The starting design was an antibody Fv seated against the VHS domain of Hse1, a class E vacuolar protein-sorting machinery protein from Schizosaccharomyces pombe. All structures and effects on binding described here were computed by modelling, not measured.

Target: ATDEKNTKEKWDVIMDACDQLSSTSGDVGRNSIKFLNKRLDTANANIQLLALTLTDAIVKNCKTSIVREISSRTFTDSLLKIASDSTTHNRVRSRIAVLVNEWAEIMKKDPNMSLMQDICEKIRKLDIVDL

Starting design: VH: QVQLVQSGAEVKKPGASVKVSCKASGYTFTDADIHWVRQAPGQGLEWVGWIILFAGQTFYAQKFRGRVTMTRDTSISTAYMELSRLRSDDTAVYYCARVDPSQPADYFDYWGRGTLVTVSS VL: QAVLTQPPSVSGAPGQRVTISCTGSSSKIGRNLPVHWYQQLPGTAPKLLIYGNNKRPSGVPDRFSGSKSGTSASLAITGLQAEDEADYYCQSLLARLFEEVFGGGTQLTVL

Predicted starting complex, target first:
């Protein structure tokens, strides 16, 4: 069988992961986000970038119960720590700054997701990118 | 000593596709990203995109999205760029370039010599 | 609109100092993202000249220097020599699109 090229195959895999996370129970979903958080915390720029790409797909496509795990203290503290660390690769720091700004907008009206707004303000003060 | 060896010049008609190769040596292939940059005759450098070599995830400039495909074969340390539905303004030298893995920034410390792709009717 | 703007050309006599500017749009390029510089001699591939605003890779003479303030970067060449006649490009990350971007290039002529 002939495999399709990168972009289409990647999107299909991302959407399949979102569908699986959306259909799981809260405990399984929480553990999946904890695993994603560990990938994000790995000091490897491309692993961090892949983790951010999947996180963005979750925030934009998955149910609120899963999206709330992205706005948890542990996950948001990781985003802030990585963005604030000058040894973090600039592609990762800039990606976080742009994405957190988008996610904070998506989450702004849910009081259970207010931590994303808090770190968004702190990350903006780092002045990594002009938004 | 790091080297990036590109495939030879190609002449294509409008509507065809071209696939350029870039073979890396002198380092562990998947430890450094490879980007593609083109330069039309008498013009400046234009970034095309890049691929995360161990995972196959790609990022393309908006201008090329839908026409460009970047792949790699890690067993032979080779990156590829394919551009489809060619037009005359795709005539350019296509470079592969390595991101320096030693620093937390994207800059290109080694470049291939370039592959001239000529698109003419 | 170019995201990174360079003068199309600059010139100088041997032994003199020239500067090449690279200015980003404040709405499209990060003021704290680094700028990198490349030299392209006629008929050759680009060669890294300056990275991280002001750092020189091994083998680049110290008469080449870089600086950056806000979204404006500058390459300075002192003691200008005939072999410096080349095209010079700046590069940085366009974060909003997650794309690398080059300036339009500057042709340096040694008179």

Numbering is sequential along each chain. Antibody residues are marked heavy or light, and unmarked residues belong to the target.

Heavy Trp50, Ile52 and Phe54 lay against target Asn46, while heavy CDR3 met His89 and Asn90. Arg91 formed salt bridges with heavy Asp33 and heavy Asp106 and touched light Phe98. Light Leu33 covered Asn90 and Ser94, and the light-chain loops reached along the target's tail, from Asp127 to Leu131.

The first candidate, light A95Y, left predicted affinity about the same. The tyrosine kept alanine's contact with Val129 and added a hydrogen bond to the Asp130 backbone. Light Arg31 lost its salt bridge to Asp130, however, which may have offset the gain. The starting design remained the parent sequence.

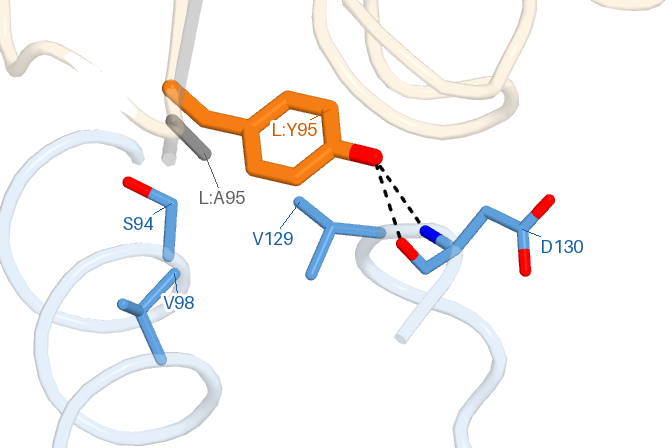
Light A95Y is shown with the old side chain in gray, the new one in orange, and target Ser94, Val98, Val129 and Asp130 in blue. Here and below, any dashes link polar atoms that lie close in one sampled model; the discussion ignores those that don't recur across predictions.

With heavy T58S + heavy D106Q + light A95L, predicted affinity fell steeply. Heavy Thr58 had made no steady contact, light Ala95 had touched Val129, and heavy Asp106 had rested on His89 and paired with Arg91. Removing that charge may have hurt, but the candidate could not be placed reliably, and no single substitution could be blamed.

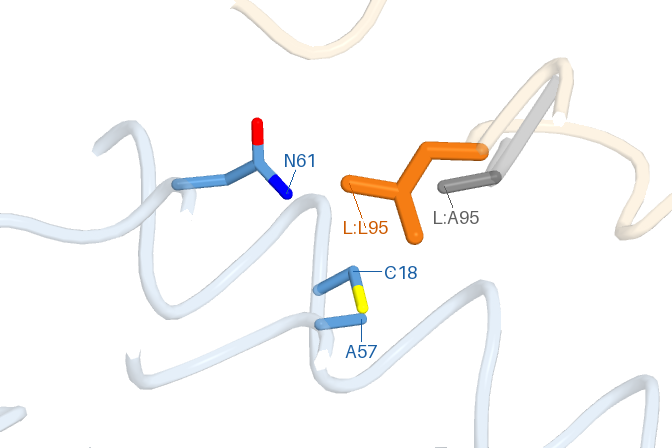
Light A95L is shown near target Cys18, Ala57 and Asn61, with the old binder overlaid on the new pose.

Heavy Q57Y + light R31K + light P34N was predicted to boost binding slightly and became the parent sequence. Light Pro34 had simply leaned on Asn90, whereas asparagine hydrogen-bonded to the Ser86 backbone and, through its own backbone, to Asn90. Light Lys31 traded arginine's salt bridges to Asp127 and Asp130 for a backbone bond with Asp127. Heavy Tyr57 grazed Lys10, leaving glutamine's former partner Leu50. The whole antibody also shifted, bringing heavy Pro101 onto Asn44 and Ala45, so the credit could not be divided.

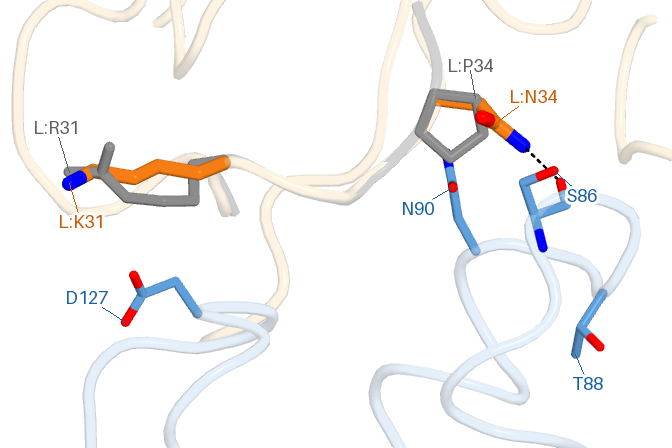
Light R31K + light P34N is shown with target Ser86, Thr88, Asn90 and Asp127, the old binder overlaid on the new pose.

Light E100Y was predicted to diminish binding greatly. The glutamate had formed a salt bridge with Arg91, and with tyrosine no dependable pose emerged. A bulky neutral ring was probably a poor replacement for an acid beside that arginine.

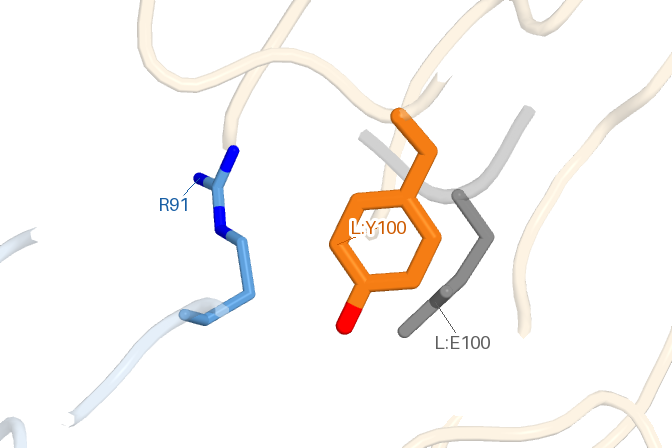
Light E100Y is shown beside target Arg91.

Predicted affinity held steady for light K31R + light N34S + light A95S. Light Arg31 added a salt bridge to Asp127, and light Ser95 exchanged contact with Val129 for a backbone hydrogen bond to Ser94. Light Ser34 reproduced asparagine's bonds to Ser86 and Asn90, suggesting that either small polar residue could serve. The parent sequence was kept.

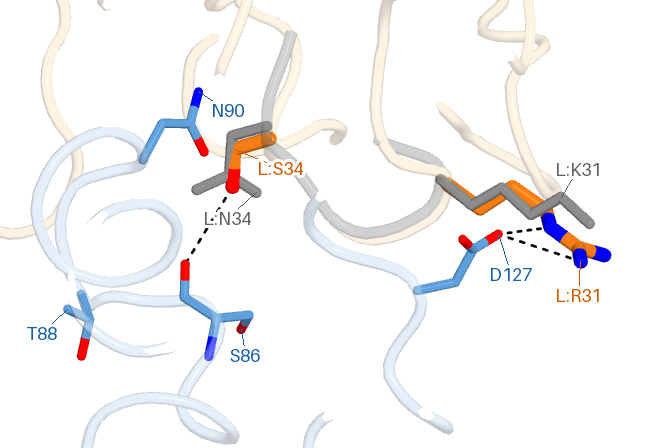
Light N34S + light K31R is shown with target Ser86, Thr88, Asn90 and Asp127.

Heavy Q103M made no appreciable difference to predicted binding and was not retained. Both glutamine and methionine bonded to His89 through their backbone, which probably explained the indifference to the side chain.

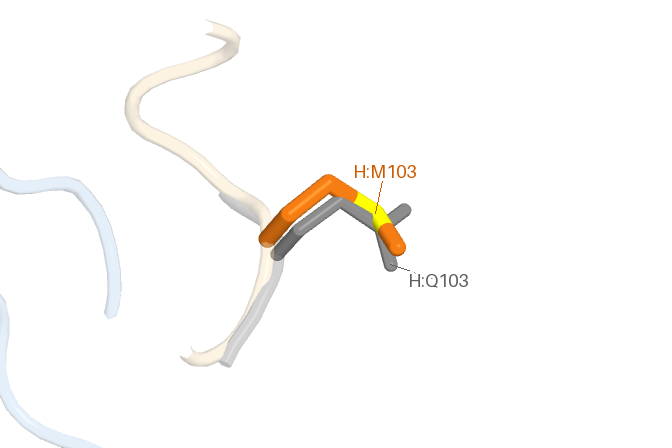
Heavy Q103M is shown with no target residue near enough to draw.

On its own, light K31R left predicted affinity essentially level. Arginine kept lysine's packing and backbone bond with Asp127 and added a salt bridge, but the extra charge pair seemed to be worth little. Lysine stayed in the parent sequence.

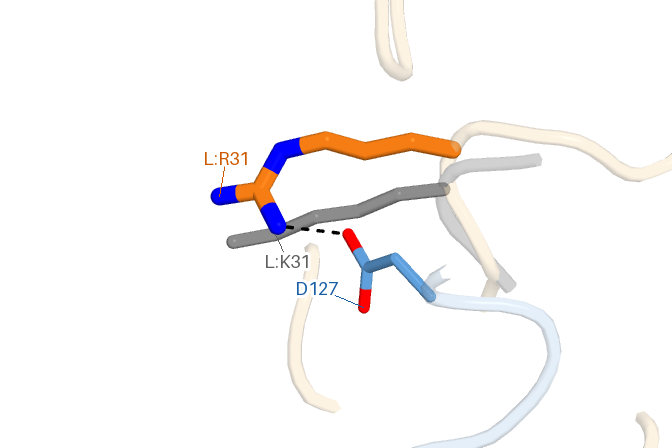
Light K31R is shown beside target Asp127.

Predicted affinity fell sharply with light S27R + light N32E + light L33N. Light Ser27 had only brushed Asp130, but light Asn32 had hydrogen-bonded to Arg93 and Leu126, and light Leu33 had sat against Asn90 and Ile128. The new complex could not be modelled with confidence. Lost hydrophobic packing and a new acid near the acidic tail were both plausible causes, though neither was isolated.

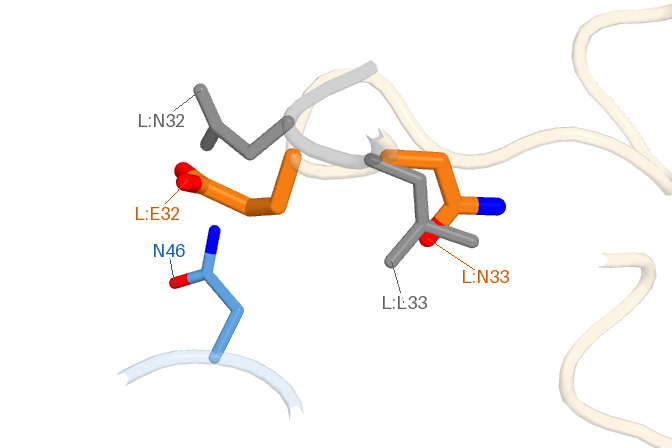
Light N32E + light L33N is shown near target Asn46, with the old binder overlaid on the new pose.

For light F98D, predicted affinity rose slightly, and the substitution entered the parent sequence. Phenylalanine had lain against Arg91 and Arg95. Aspartate stayed against Arg91, adding a salt bridge and a backbone hydrogen bond to it. This basic patch apparently suited a complementary charge somewhat better than an aromatic ring.

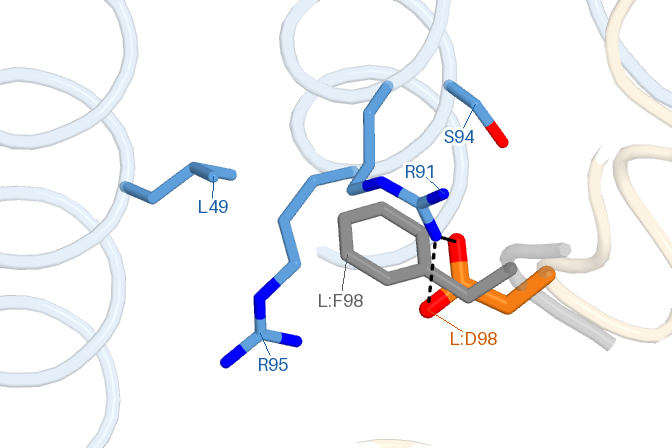
Light F98D is shown with target Leu49, Arg91, Ser94 and Arg95.

Heavy A105T + light A95Y was predicted to boost binding, and both substitutions were carried forward. Heavy Thr105 kept alanine's backbone bonds to Thr87 and His89 while adding packing against Thr87. Light Tyr95 again held Val129 and reached the Asp130 backbone, and light Ser26 and light Ser27 now bonded to Asp130 too. Since the tyrosine had been neutral in the starting design, the gain could have come from the threonine, from the tyrosine's changed surroundings, or from both.

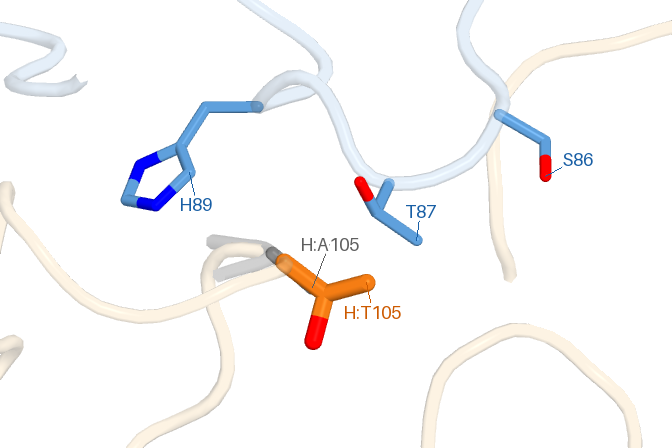
Heavy A105T is shown with target Ser86, Thr87 and His89.

Light L33V made predicted affinity fall. Leucine had fitted against Asn90, Ser94, Ile128 and Val129, all of which valine only skimmed. Although still hydrophobic, the shorter side chain seemed unable to span the space between helix and tail.

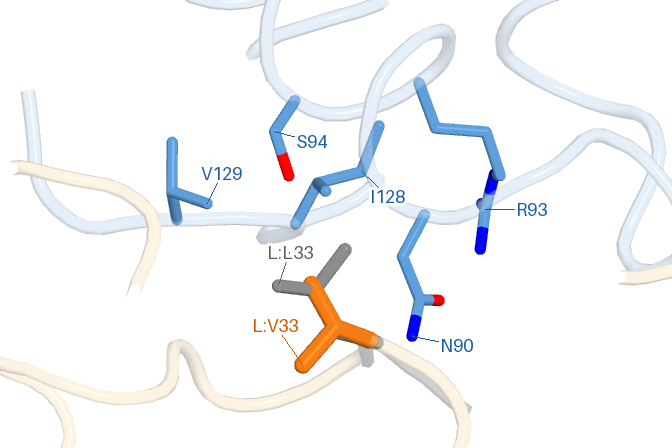
Light L33V is shown with target Asn90, Arg93, Ser94, Ile128 and Val129.

The candidate light Y95N + light E100Q was predicted to diminish binding. Light Asn95 preserved the bond to the Asp130 backbone but gave up Val129, while light Gln100 lost the salt bridge and scarcely reached Arg91. Either loss could have mattered, and a renewed salt bridge from heavy Asp33 to Arg91 apparently did not compensate.

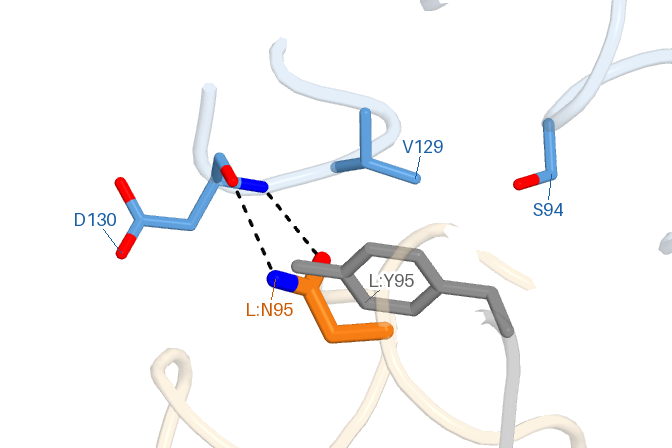
Light Y95N is shown with target Ser94, Val129 and Asp130.

With heavy Y57M, predicted binding hardly moved, and the parent sequence stood. Methionine settled against Lys10 and Leu50, whereas tyrosine had made only glancing contact with Asn6 and Lys10. The contacts did not explain why closer packing brought no gain.

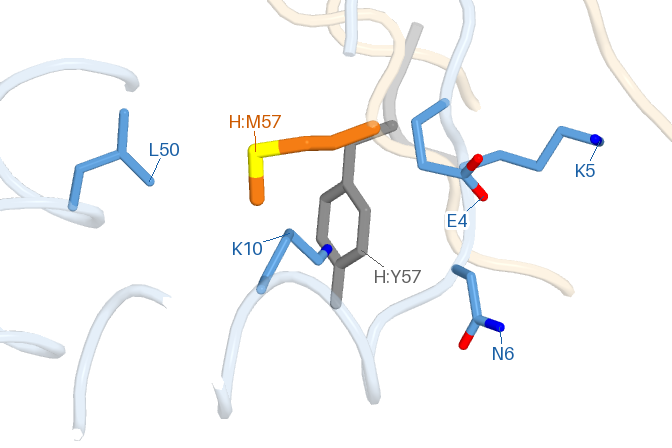
Heavy Y57M is shown with target Glu4, Lys5, Asn6, Lys10 and Leu50.

Predicted affinity fell with light K31R + light Y95A + light D98F. Light Arg31 still paired with Asp127, but light Ala95 lost the bond to Asp130, and light Phe98 lost the salt bridges that aspartate by then made with both Arg91 and Arg95. Because light K31R alone had been neutral, the other two reversions were the likelier causes.

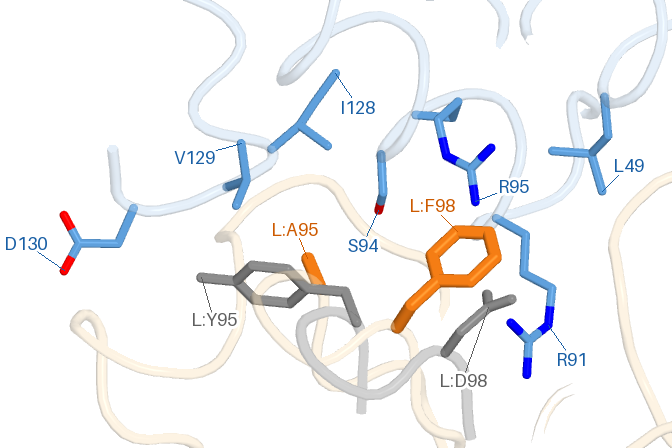
Light D98F + light Y95A is shown with target Leu49, Arg91, Ser94, Arg95, Ile128, Val129 and Asp130.

The best design overall carried heavy Q57Y + A105T and light R31K + P34N + A95Y + F98D. Its interface was modelled with confidence, and its predicted affinity was far above that of the starting design.

Final design: VH: QVQLVQSGAEVKKPGASVKVSCKASGYTFTDADIHWVRQAPGQGLEWVGWIILFAGYTFYAQKFRGRVTMTRDTSISTAYMELSRLRSDDTAVYYCARVDPSQPTDYFDYWGRGTLVTVSS VL: QAVLTQPPSVSGAPGQRVTISCTGSSSKIGKNLNVHWYQQLPGTAPKLLIYGNNKRPSGVPDRFSGSKSGTSASLAITGLQAEDEADYYCQSLLYRLDEEVFGGGTQLTVL

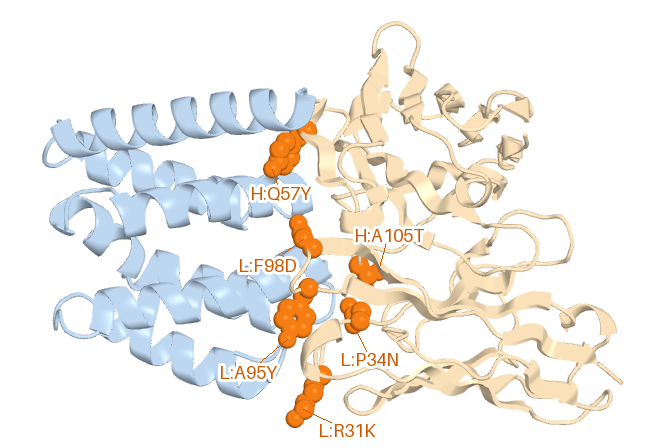
The final complex is shown with the target in pale blue, the antibody in pale orange, and side chains that differ from the start as orange spheres.

Taken together, the predictions favored a binder that engaged three neighboring features. At Arg91 and Arg95, they favored acids at light 98 and light 100. Toward the tail, they favored the reach of leucine at light 33 and, less certainly, tyrosine at light 95 against Val129 and Asp130. From Ser86 to Asn90, they favored backbone hydrogen bonding, with a small polar residue at light 34, threonine at heavy 105 and aspartate at heavy 106, although these positions were varied only in combination. Light 31, heavy 57 and heavy 103 tolerated the alternatives tried. The predictions argued against replacing the acids facing the arginines with neutral residues, shortening light Leu33, or changing several light CDR1 contacts to charged and polar residues at the expense of that leucine.